The target is the uncharacterized 11.3 kDa protein in the lys 3' region of Haemophilus phage HP1.

Target sequence: MEKTQAQSLLEKLTGNLKDSVTLNVAGVDFTFIRDNAAYDQMLNDIESNNKVTPIKDYLLAIVAREQKEALLEIIHVPTLAAQLAAKVNEVFVPEIQITVKN

Starting antibody Fv, numbered sequentially along each chain: VH: QVQLVQSGAEVKKPGSSVKVSCKASGYISLISIVSWVRQAPGQGLEYLGIILTLFRTTNYNEKFKGRVTITADKSTSTAYMELSSLRSEDTAVYYCARIDLSEDDDDVAIYVWGQGTMVTVSS VL: DVVMTQSPLSLPVTLGQPASISCRSSQSLVDSDGDTYLYWFQQRPGQSPRRLIYKVSINDSGVPDRFSGSGSGTDFTLKISRVEAEDVGVYYCMQSLQRPYTFGQGTKLEIK

Co-folded model of the target and the binder:
Amino acid sequence: MEKTQAQSLLEKLTGNLKDSVTLNVAGVDFTFIRDNAAYDQMLNDIESNNKVTPIKDYLLAIVAREQKEALLEIIHVPTLAAQLAAKVNEVFVPEIQITVKN
Amino acid sequence: QVQLVQSGAEVKKPGSSVKVSCKASGYISLISIVSWVRQAPGQGLEYLGIILTLFRTTNYNEKFKGRVTITADKSTSTAYMELSSLRSEDTAVYYCARIDLSEDDDDVAIYVWGQGTMVTVSS
Amino acid sequence: DVVMTQSPLSLPVTLGQPASISCRSSQSLVDSDGDTYLYWFQQRPGQSPRRLIYKVSINDSGVPDRFSGSGSGTDFTLKISRVEAEDVGVYYCMQSLQRPYTFGQGTKLEIK
Repeated sequence: MEKTQAQSLLEKLTGNLKDSVTLNVAGVDFTFIRDNAAYDQMLNDIESNNKVTPIKDYLLAIVAREQKEALLEIIHVPTLAAQLAAKVNEVFVPEIQITVKN
Repeated sequence: QVQLVQSGAEVKKPGSSVKVSCKASGYISLISIVSWVRQAPGQGLEYLGIILTLFRTTNYNEKFKGRVTITADKSTSTAYMELSSLRSEDTAVYYCARIDLSEDDDDVAIYVWGQGTMVTVSS
Repeated sequence: DVVMTQSPLSLPVTLGQPASISCRSSQSLVDSDGDTYLYWFQQRPGQSPRRLIYKVSINDSGVPDRFSGSGSGTDFTLKISRVEAEDVGVYYCMQSLQRPYTFGQGTKLEIK
């Protein structure tokens, strides 16, 4: 019963969340697949090393397998990894409305 | 070069809250870490927490768990630190510090501090 | 929490002479990537802190060569080869390997 209530809440919170997102990059489509553990690992790595490399690693880990080599060819273009991650984040990690009730 | 300007000094009563702002100007990286550090009079530095501004992900020093909230507003390039349930021992200068992540892995990330905000808690 | 211990806490130095500040961590600051997350900060009187040394031994931009950092694992040293009047202030080590990030107590450098 509690698992069923938790599952209902999870569905309500994630009802507008997709399991994948496709971004067009200069005419080429790249599909990224949700991986919340990879996202958390990226955040931890950024905090500890203060570099952009964890963002590139994250995107390469979650892009469709057949597209990984194509992404590797462009991921080092200045600012591209950050811009892609921001767009992916808009889909995978939307802002959830939380209000104080009393 | 990035400059950080913090809000002005505050005098507060015990039990109240304070919210300090930290506005970045000049060249601004897409991805930055903003940390908050305080220094009580005549004392050393104490870490409060961070926010990764692009993703709004926060991490707090557990010493302040439940009392500190760090937020960021991307549209104004401003980070905020709110400390609630103020006590006299919270009297300190509060600093924000910003690390702008570099695209070049060989570069040392730029690390800049705000001017500090004095918060005085007295009855 | 990782405890950072500095010595000495007060360091009077004659102009032109060397100074050495020790910092010891309660656990290794070496990460799995092989890097060591130990930093040195300087706070001149009445000013905000500023970083001097990145990852043990790399001087930040604009930091004179008379400042150098060294060490490994848990034991670290900041050296000033020839102290100048502008070096007066408090020096802090900091670790960013583990949350929360923690500072040493500070070493107050004064000209005697």

The structures and binding effects described here, however plausible, are computed predictions rather than measurements.

## Heavy E103Y

Heavy E103Y replaces a CDR-H3 glutamate that lies against target Val52 and hydrogen bonds to the backbone of target Thr79. Predicted affinity after the mutation stands below that of the parent, the starting design, which we keep. The tyrosine cannot be placed reliably, so losing the glutamate's hydrogen bond is only a tentative explanation.

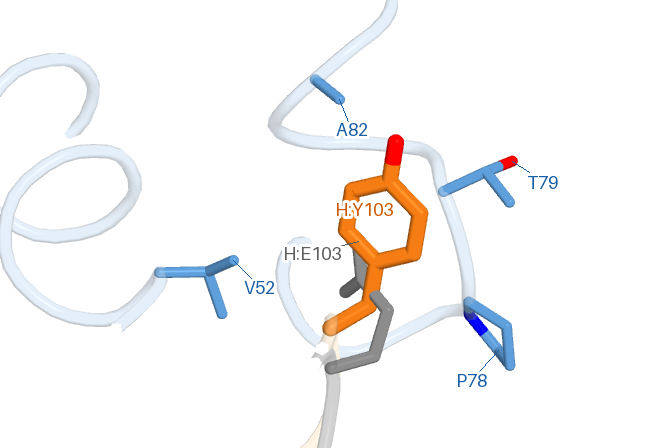
Heavy E103Y, with the old side chain in gray, the new one in orange, and target Val52, Pro78, Thr79 and Ala82 in blue. Only one of the repeated predictions is pictured each time, with dashes for its possible hydrogen bonds; the text follows the consensus of the predictions, so the two can differ.

## Heavy F55I and T57M

Both positions are in CDR-H2, where heavy Phe55 contacts target Met42, Leu43, Ala85 and Asn89, and heavy Thr57 meets the same leucine. Under F55I and T57M, the computed affinity moves downward, and the pair is dropped. Neither new side chain has a well-defined position. Removing a ring that spans two helical stretches is plausibly costly, but we cannot separate the two mutations.

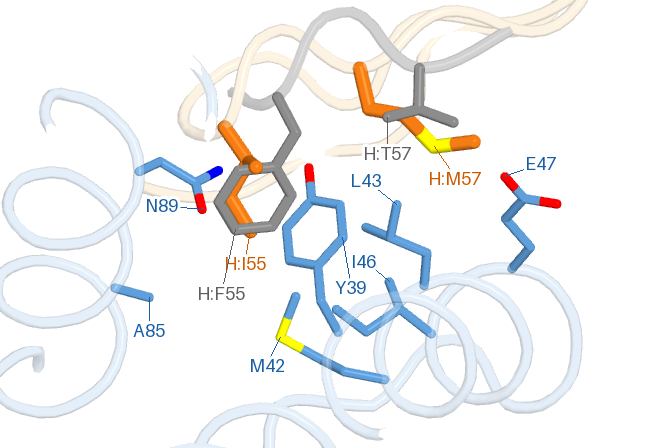
Heavy F55I and T57M with target Tyr39, Met42, Leu43, Ile46, Glu47, Ala85 and Asn89.

## Heavy T57R

Now heavy Thr57, resting on target Leu43, changes alone. According to the prediction, the T57R mutant binds the target better than the parent, and it becomes the new parent.

Arginine keeps the leucine contact. Elsewhere, heavy Leu101 picks up target Val52 and light Tyr37 leaves target Asn49. The long side chain may suit this spot because it can cover the leucine while bringing a positive charge near target Asp40 and Glu47, although no steady salt bridge appears in this model.

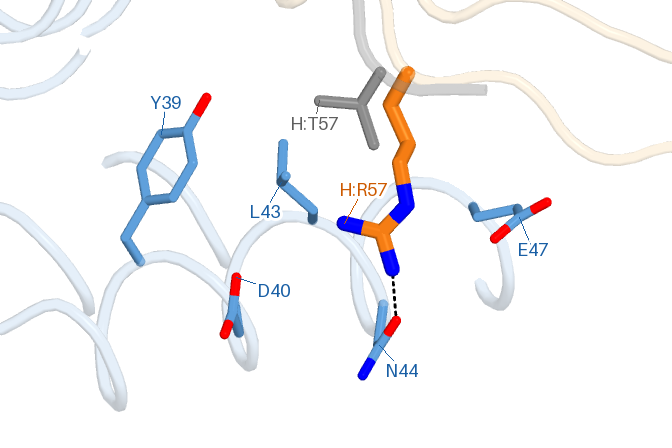
Heavy T57R with target Tyr39, Asp40, Leu43, Asn44 and Glu47.

## Light S96T

Next is light S96T, at a CDR-L3 serine with no persistent target contact. Modelled binding is diminished by it, so serine stays. The threonine also fails to engage the target, and amid several shifts elsewhere, heavy Leu101 loses target Val52. The added methyl may disturb the loop, but the contacts give no clear explanation.

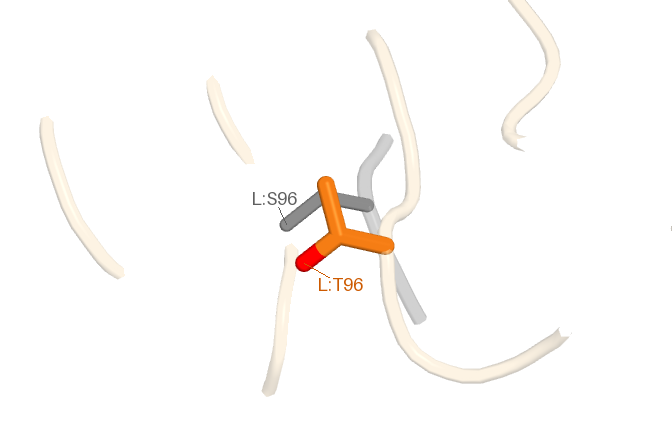
Light S96T, with no target residue near enough to be drawn.

## Heavy A109S

Heavy Ala109, in CDR-H3, has no lasting hold on the target. With A109S in place, predicted binding stays about level, and the parent is unchanged. The serine just grazes target Asn50. Heavy Arg57 gains a salt bridge to target Glu47 while heavy Asp105 loses its hydrogen bond to target Thr53, and such exchanges may roughly cancel.

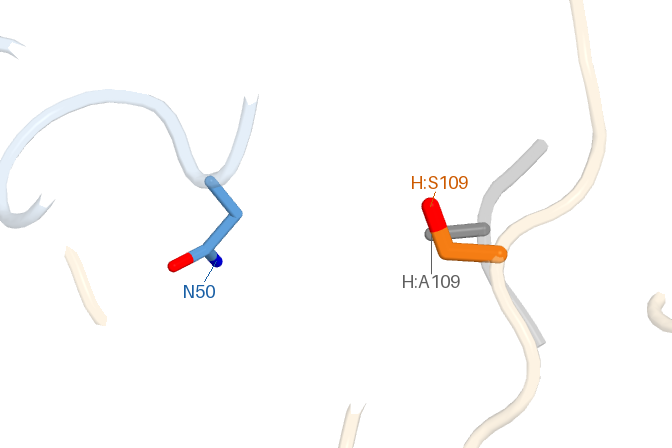
Heavy A109S beside target Asn50.

## Heavy L52I and D104Y

Heavy Leu52 in CDR-H2 sits against target Ile46 and Glu47, while heavy Asp104 in CDR-H3 has no regular partner on the target. For the mutant with L52I and D104Y, we'd expect binding to be stronger than the parent's, and both mutations are carried forward.

Heavy Ile52 contacts target Leu43 and Ile46, a more hydrophobic pairing, and heavy Tyr104 brushes target Pro78. A better fit of the branched side chain against the helix could be responsible, as could a ring near the proline. Neither mutation is tested alone.

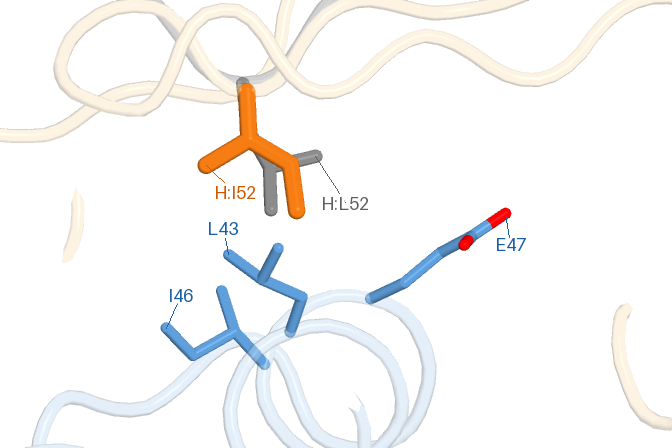
Heavy L52I with target Leu43, Ile46 and Glu47.

## Heavy N59R

Heavy Asn59 in CDR-H2 both touches and hydrogen bonds to target Glu47. Computed affinity after N59R stands roughly level with that of the parent, so asparagine is retained.

The arginine forms a salt bridge with that glutamate and a hydrogen bond to target Asn44. However, heavy Ile33 loses target Ile46 and heavy Ile52 loses target Leu43. The polar gains may be offset by this lost packing and by the cost of desolvating the charges.

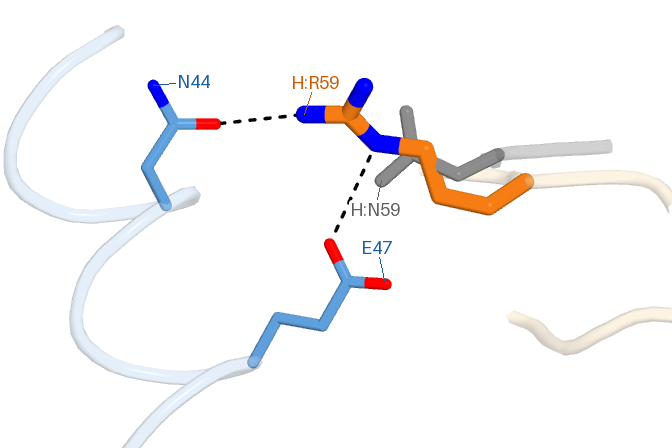
Heavy N59R with target Asn44 and Glu47.

## Heavy I50D and light K55N

Heavy Ile50 in CDR-H2 leans on target Glu47, and light Lys55 in CDR-L2 only skims target Asn49. Under heavy I50D and light K55N, predicted affinity moves downward, and neither is kept.

The new residues make no stable target contacts, and heavy Ile33 and Ile52 both come away from target Ile46. I suspect the carboxylate introduced near target Glu47, which would replace packing with repulsion, though the light-chain mutation may contribute.

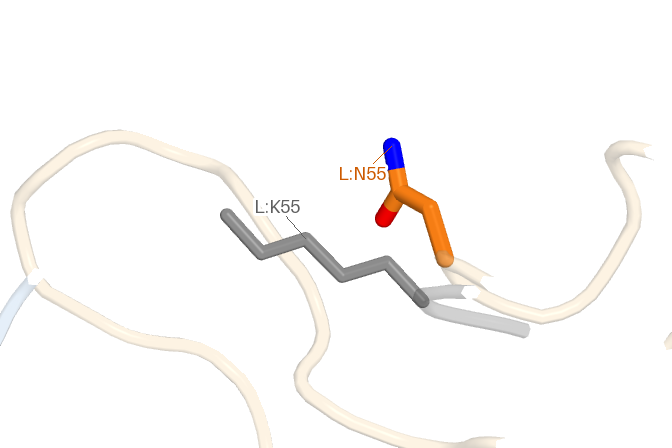
Light K55N, with the old binder overlaid on the new pose and no target residue close enough to draw.

## Light L97V

Light Leu97 in CDR-L3 makes no consistent contact with the target. The prediction has the L97V mutant binding better than the parent, which it replaces.

The backbone of light Val97 now hydrogen bonds to target Ser48. Heavy Tyr104 settles onto target Pro78, heavy Asp106 onto target Lys51 and heavy Ile52 onto target Glu47, although heavy Asp105 releases target Thr53 and light Tyr37 leaves target Ser48. Since the new bond uses the main chain, the smaller side chain probably acts indirectly, by changing how the loop sits.

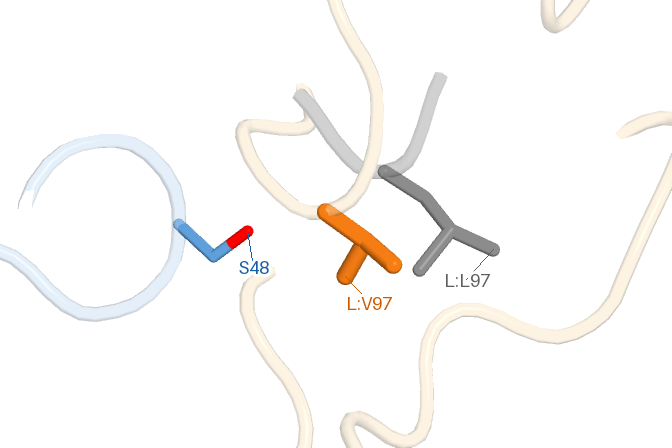
Light L97V beside target Ser48.

## Heavy A109S and light Y37L

Here heavy A109S is combined with light Y37L. The alanine has no settled target contact, whereas light Tyr37 in CDR-L1 lies against target Asn49 and Lys51 and hydrogen bonds to the lysine. Modelled binding is diminished by the pair, and the parent stands.

Heavy Ser109 stays off the target, and light Leu37 touches target Ser48. Light Asp31 and Asp35 gain hydrogen bonds to target Asn49, but light Asp33 loses its salt bridge to target Lys51. Since A109S was about neutral in an earlier parent, the likelier cause is Y37L loosening the hold on that lysine.

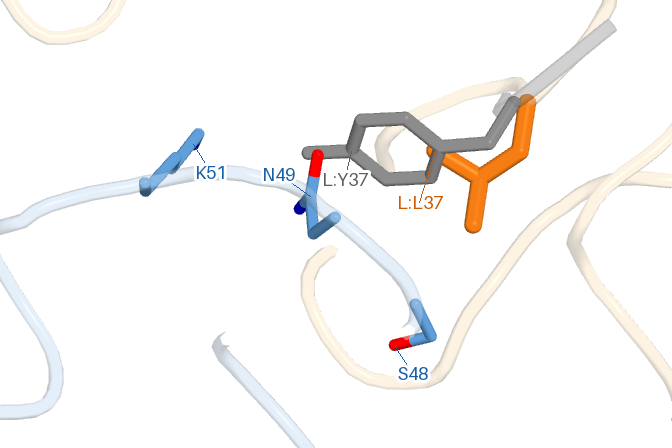
Light Y37L with target Ser48, Asn49 and Lys51.

## Light Y101R

Light Tyr101 in CDR-L3 rests on target Glu47 and hydrogen bonds to its backbone. With Y101R in place, computed binding stays essentially level, and the mutation is not adopted. Arginine preserves the backbone bond and adds one to target Asn50, while the ring's packing is lost and heavy Ile33 leaves that asparagine. It looks like an even trade.

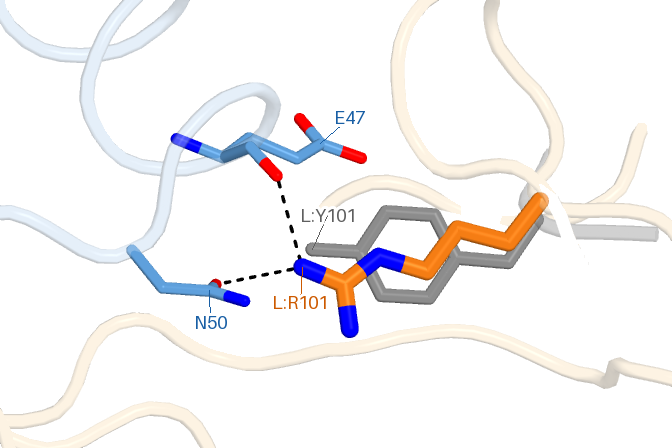
Light Y101R with target Glu47 and Asn50.

## Heavy I31V and T53P

Heavy Ile31 in CDR-H1 reaches target Ile55 and Ala82, while heavy Thr53 in CDR-H2 has no steady partner across the interface. With I31V and T53P, we'd expect binding about on par with the parent's, so the parent remains.

The shorter valine keeps only target Ile55, and the proline does not engage the target. Heavy Ile52 loses packing, while new hydrogen bonds, including one from the heavy Phe55 backbone to target Tyr39, may compensate.

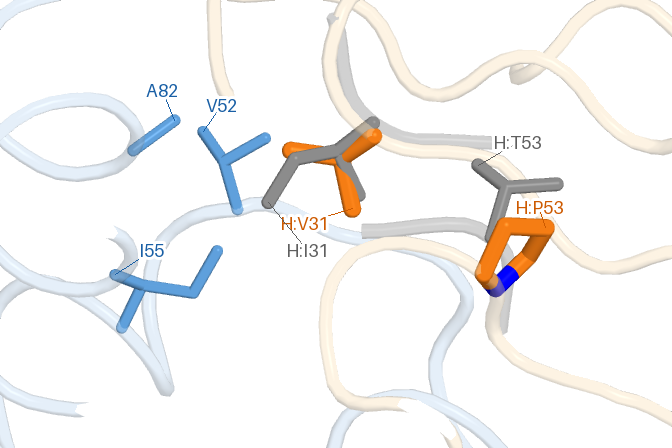
Heavy I31V and T53P with target Val52, Ile55 and Ala82.

## Heavy F55Y

In the current parent, heavy Phe55 nestles among target Tyr39, Met42, Leu43, Ile55 and Ala85. Predicted affinity after F55Y stands below that of the parent, and phenylalanine stays.

The tyrosine keeps target Tyr39, Met42 and Leu43 but exchanges Ile55 and Ala85 for Asn89. A salt bridge that the parent has by now, between heavy Arg57 and target Asp40, also disappears. The hydroxyl probably displaces the ring from a largely nonpolar site. The earlier mutant containing F55I is also consistent with a preference for a plain phenyl ring.

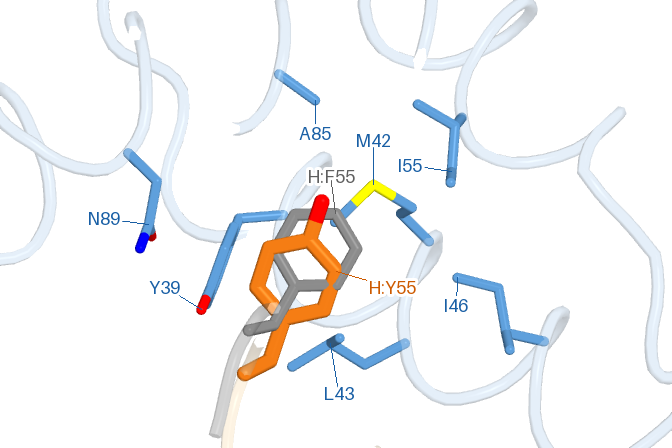
Heavy F55Y with target Tyr39, Met42, Leu43, Ile46, Ile55, Ala85 and Asn89.

## Light Y101N

Light Y101N puts a short amide in place of the tyrosine that contacts target Glu47 and bonds to its backbone. Under this mutation, the modelled affinity hardly moves, and we stay with the parent.

The asparagine has no sustained target contact, while heavy Ile31 gains target Val52 and heavy Phe55 gains target Asn89. With both arginine and asparagine tolerated, the tyrosine's contacts seem dispensable.

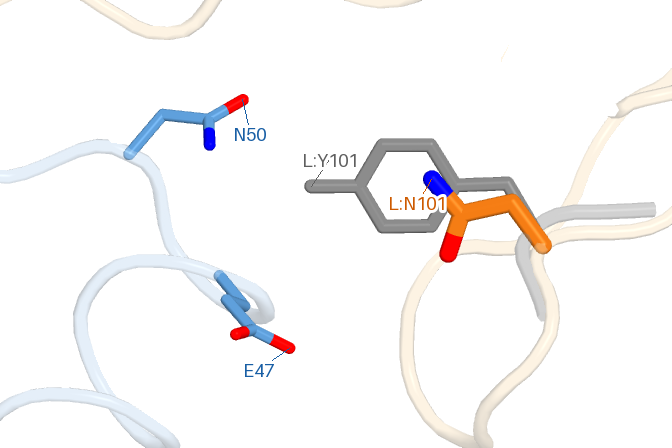
Light Y101N with target Glu47 and Asn50.

## Heavy S102I

Heavy Ser102 in CDR-H3 makes only glancing contact with target Val52. According to the prediction, the S102I mutant binds worse than the parent, and it is set aside.

Isoleucine engages the valine no more closely. Heavy Asp106 gains contacts, but heavy Tyr104 leaves target Pro78, heavy Ile31 leaves target Ala82, and light Asp33 loses target Lys51. The extra bulk may rearrange the loop without itself burying useful surface.

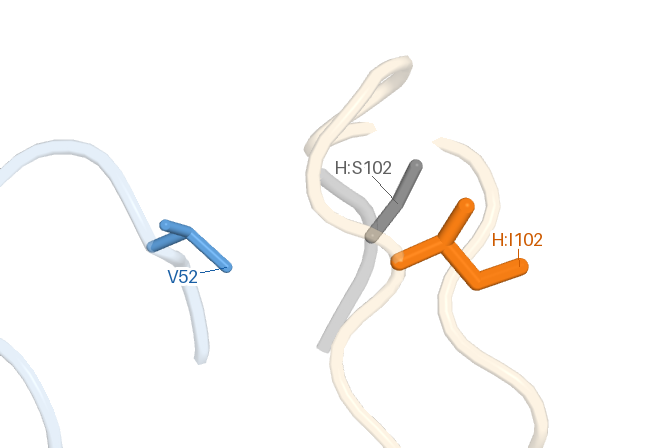
Heavy S102I beside target Val52.

## Heavy E103I

Heavy E103I removes the glutamate that contacts target Val52 and Thr79 and bonds to the latter's backbone. Predicted binding is greatly diminished by it, so glutamate is retained.

Isoleucine touches target Pro78 and Thr79, but its side chain cannot hydrogen bond. Farther away, heavy Arg57 loses target Asp40 and heavy Ile99 loses target Asn50. As tyrosine is also unfavorable here, the carboxylate probably anchors CDR-H3 in a way that packing cannot replace.

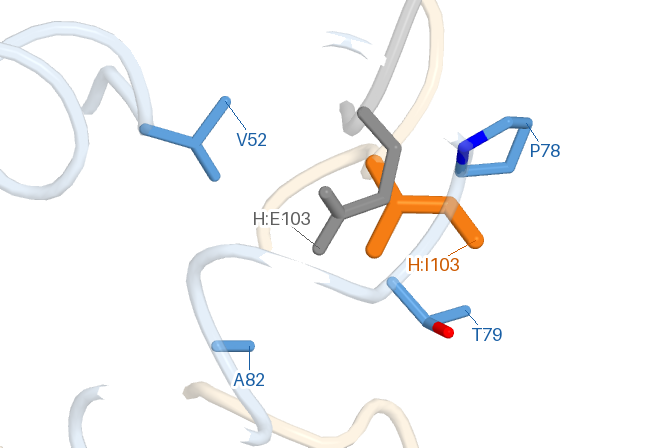
Heavy E103I with target Val52, Pro78, Thr79 and Ala82.

## Heavy I50N

Heavy Ile50, lying against target Glu47, is now mutated alone. With I50N in place, computed binding falls, and the parent is kept.

The asparagine hydrogen bonds to the glutamate, yet heavy Ile33, Ile52 and Phe55 lose contact with target Asn50, Glu47 and Ile55, respectively. Together with the mutant containing I50D, this suggests that a nonpolar residue here supports the surrounding hydrophobic cluster.

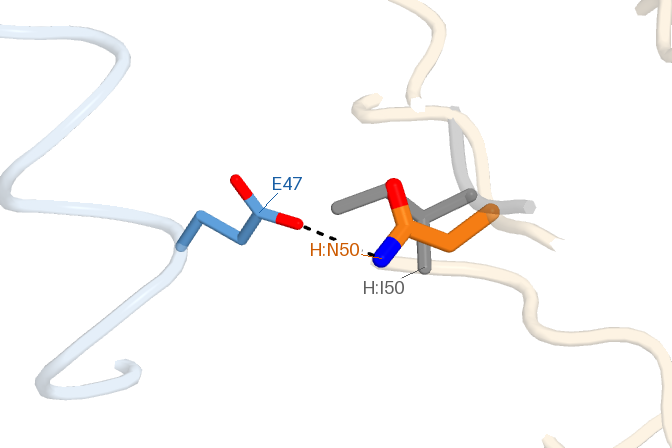
Heavy I50N beside target Glu47.

## Light S96N

In this parent, light Ser96 hydrogen bonds to the backbone of target Ser48. For the S96N mutant, we'd expect weaker binding than the parent's, so serine remains.

The asparagine bonds to target Asn50 instead, and heavy Phe55 slips from target Ile55 and Ala85. Threonine and asparagine are both larger than serine, so limited room is a reasonable guess for both results.

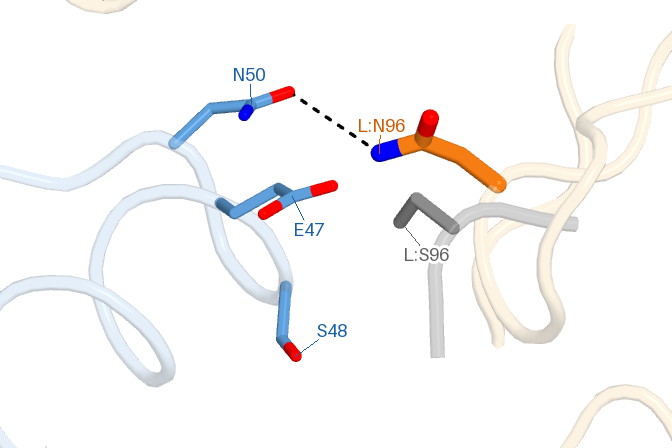
Light S96N with target Glu47, Ser48 and Asn50.

## What this target wants

The best design carries heavy L52I, T57R and D104Y with light L97V. It is predicted to bind far better than the starting antibody, with moderate confidence in the modelled interface.

Final sequence: VH: QVQLVQSGAEVKKPGSSVKVSCKASGYISLISIVSWVRQAPGQGLEYLGIIITLFRRTNYNEKFKGRVTITADKSTSTAYMELSSLRSEDTAVYYCARIDLSEYDDDVAIYVWGQGTMVTVSS VL: DVVMTQSPLSLPVTLGQPASISCRSSQSLVDSDGDTYLYWFQQRPGQSPRRLIYKVSINDSGVPDRFSGSGSGTDFTLKISRVEAEDVGVYYCMQSVQRPYTFGQGTKLEIK

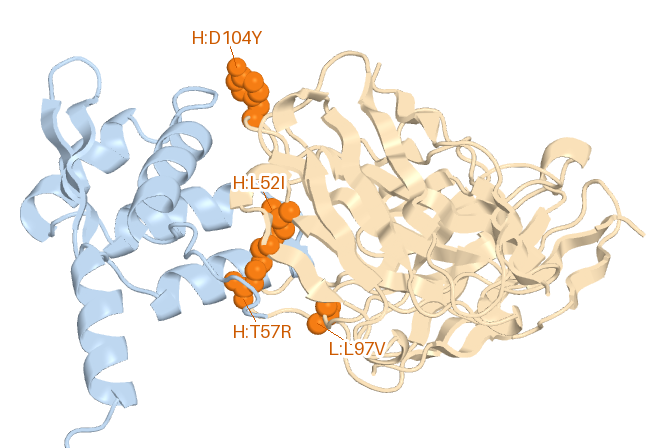
The final complex, with the target in pale blue, the binder in pale orange, and side chains that differ from the start as orange spheres.

The predictions favor a hydrophobic heavy-chain surface against the target's helices. Heavy Phe55 sits among target Tyr39, Met42, Leu43, Ile55 and Ala85, with aliphatic residues at heavy 30, 31, 33, 50, 52 and 54 extending the patch. At its edge, arginine is favored at heavy 57, where it covers target Leu43 and, in the final model, pairs with target Asp40.

In CDR-H3, they favor glutamate at heavy 103, bonded to the backbone of target Thr79. Heavy Tyr104 lies on target Pro78, though its benefit is seen only together with heavy Ile52. The light chain supplies a more polar surface: light Tyr37, Asp33 and Asp35 surround target Lys51, while a small serine at light 96 and the backbone of valine at light 97 hold target Ser48.

The predictions argue against polar residues at heavy 50, a hydroxyl on the ring at heavy 55, loss of the carboxylate at heavy 103, added bulk at heavy 102 or light 96, and probably loss of light Tyr37. Heavy 59, heavy 109 and light 101 tolerate the substitutions tried, but extra polar contacts there bring no clear predicted gain.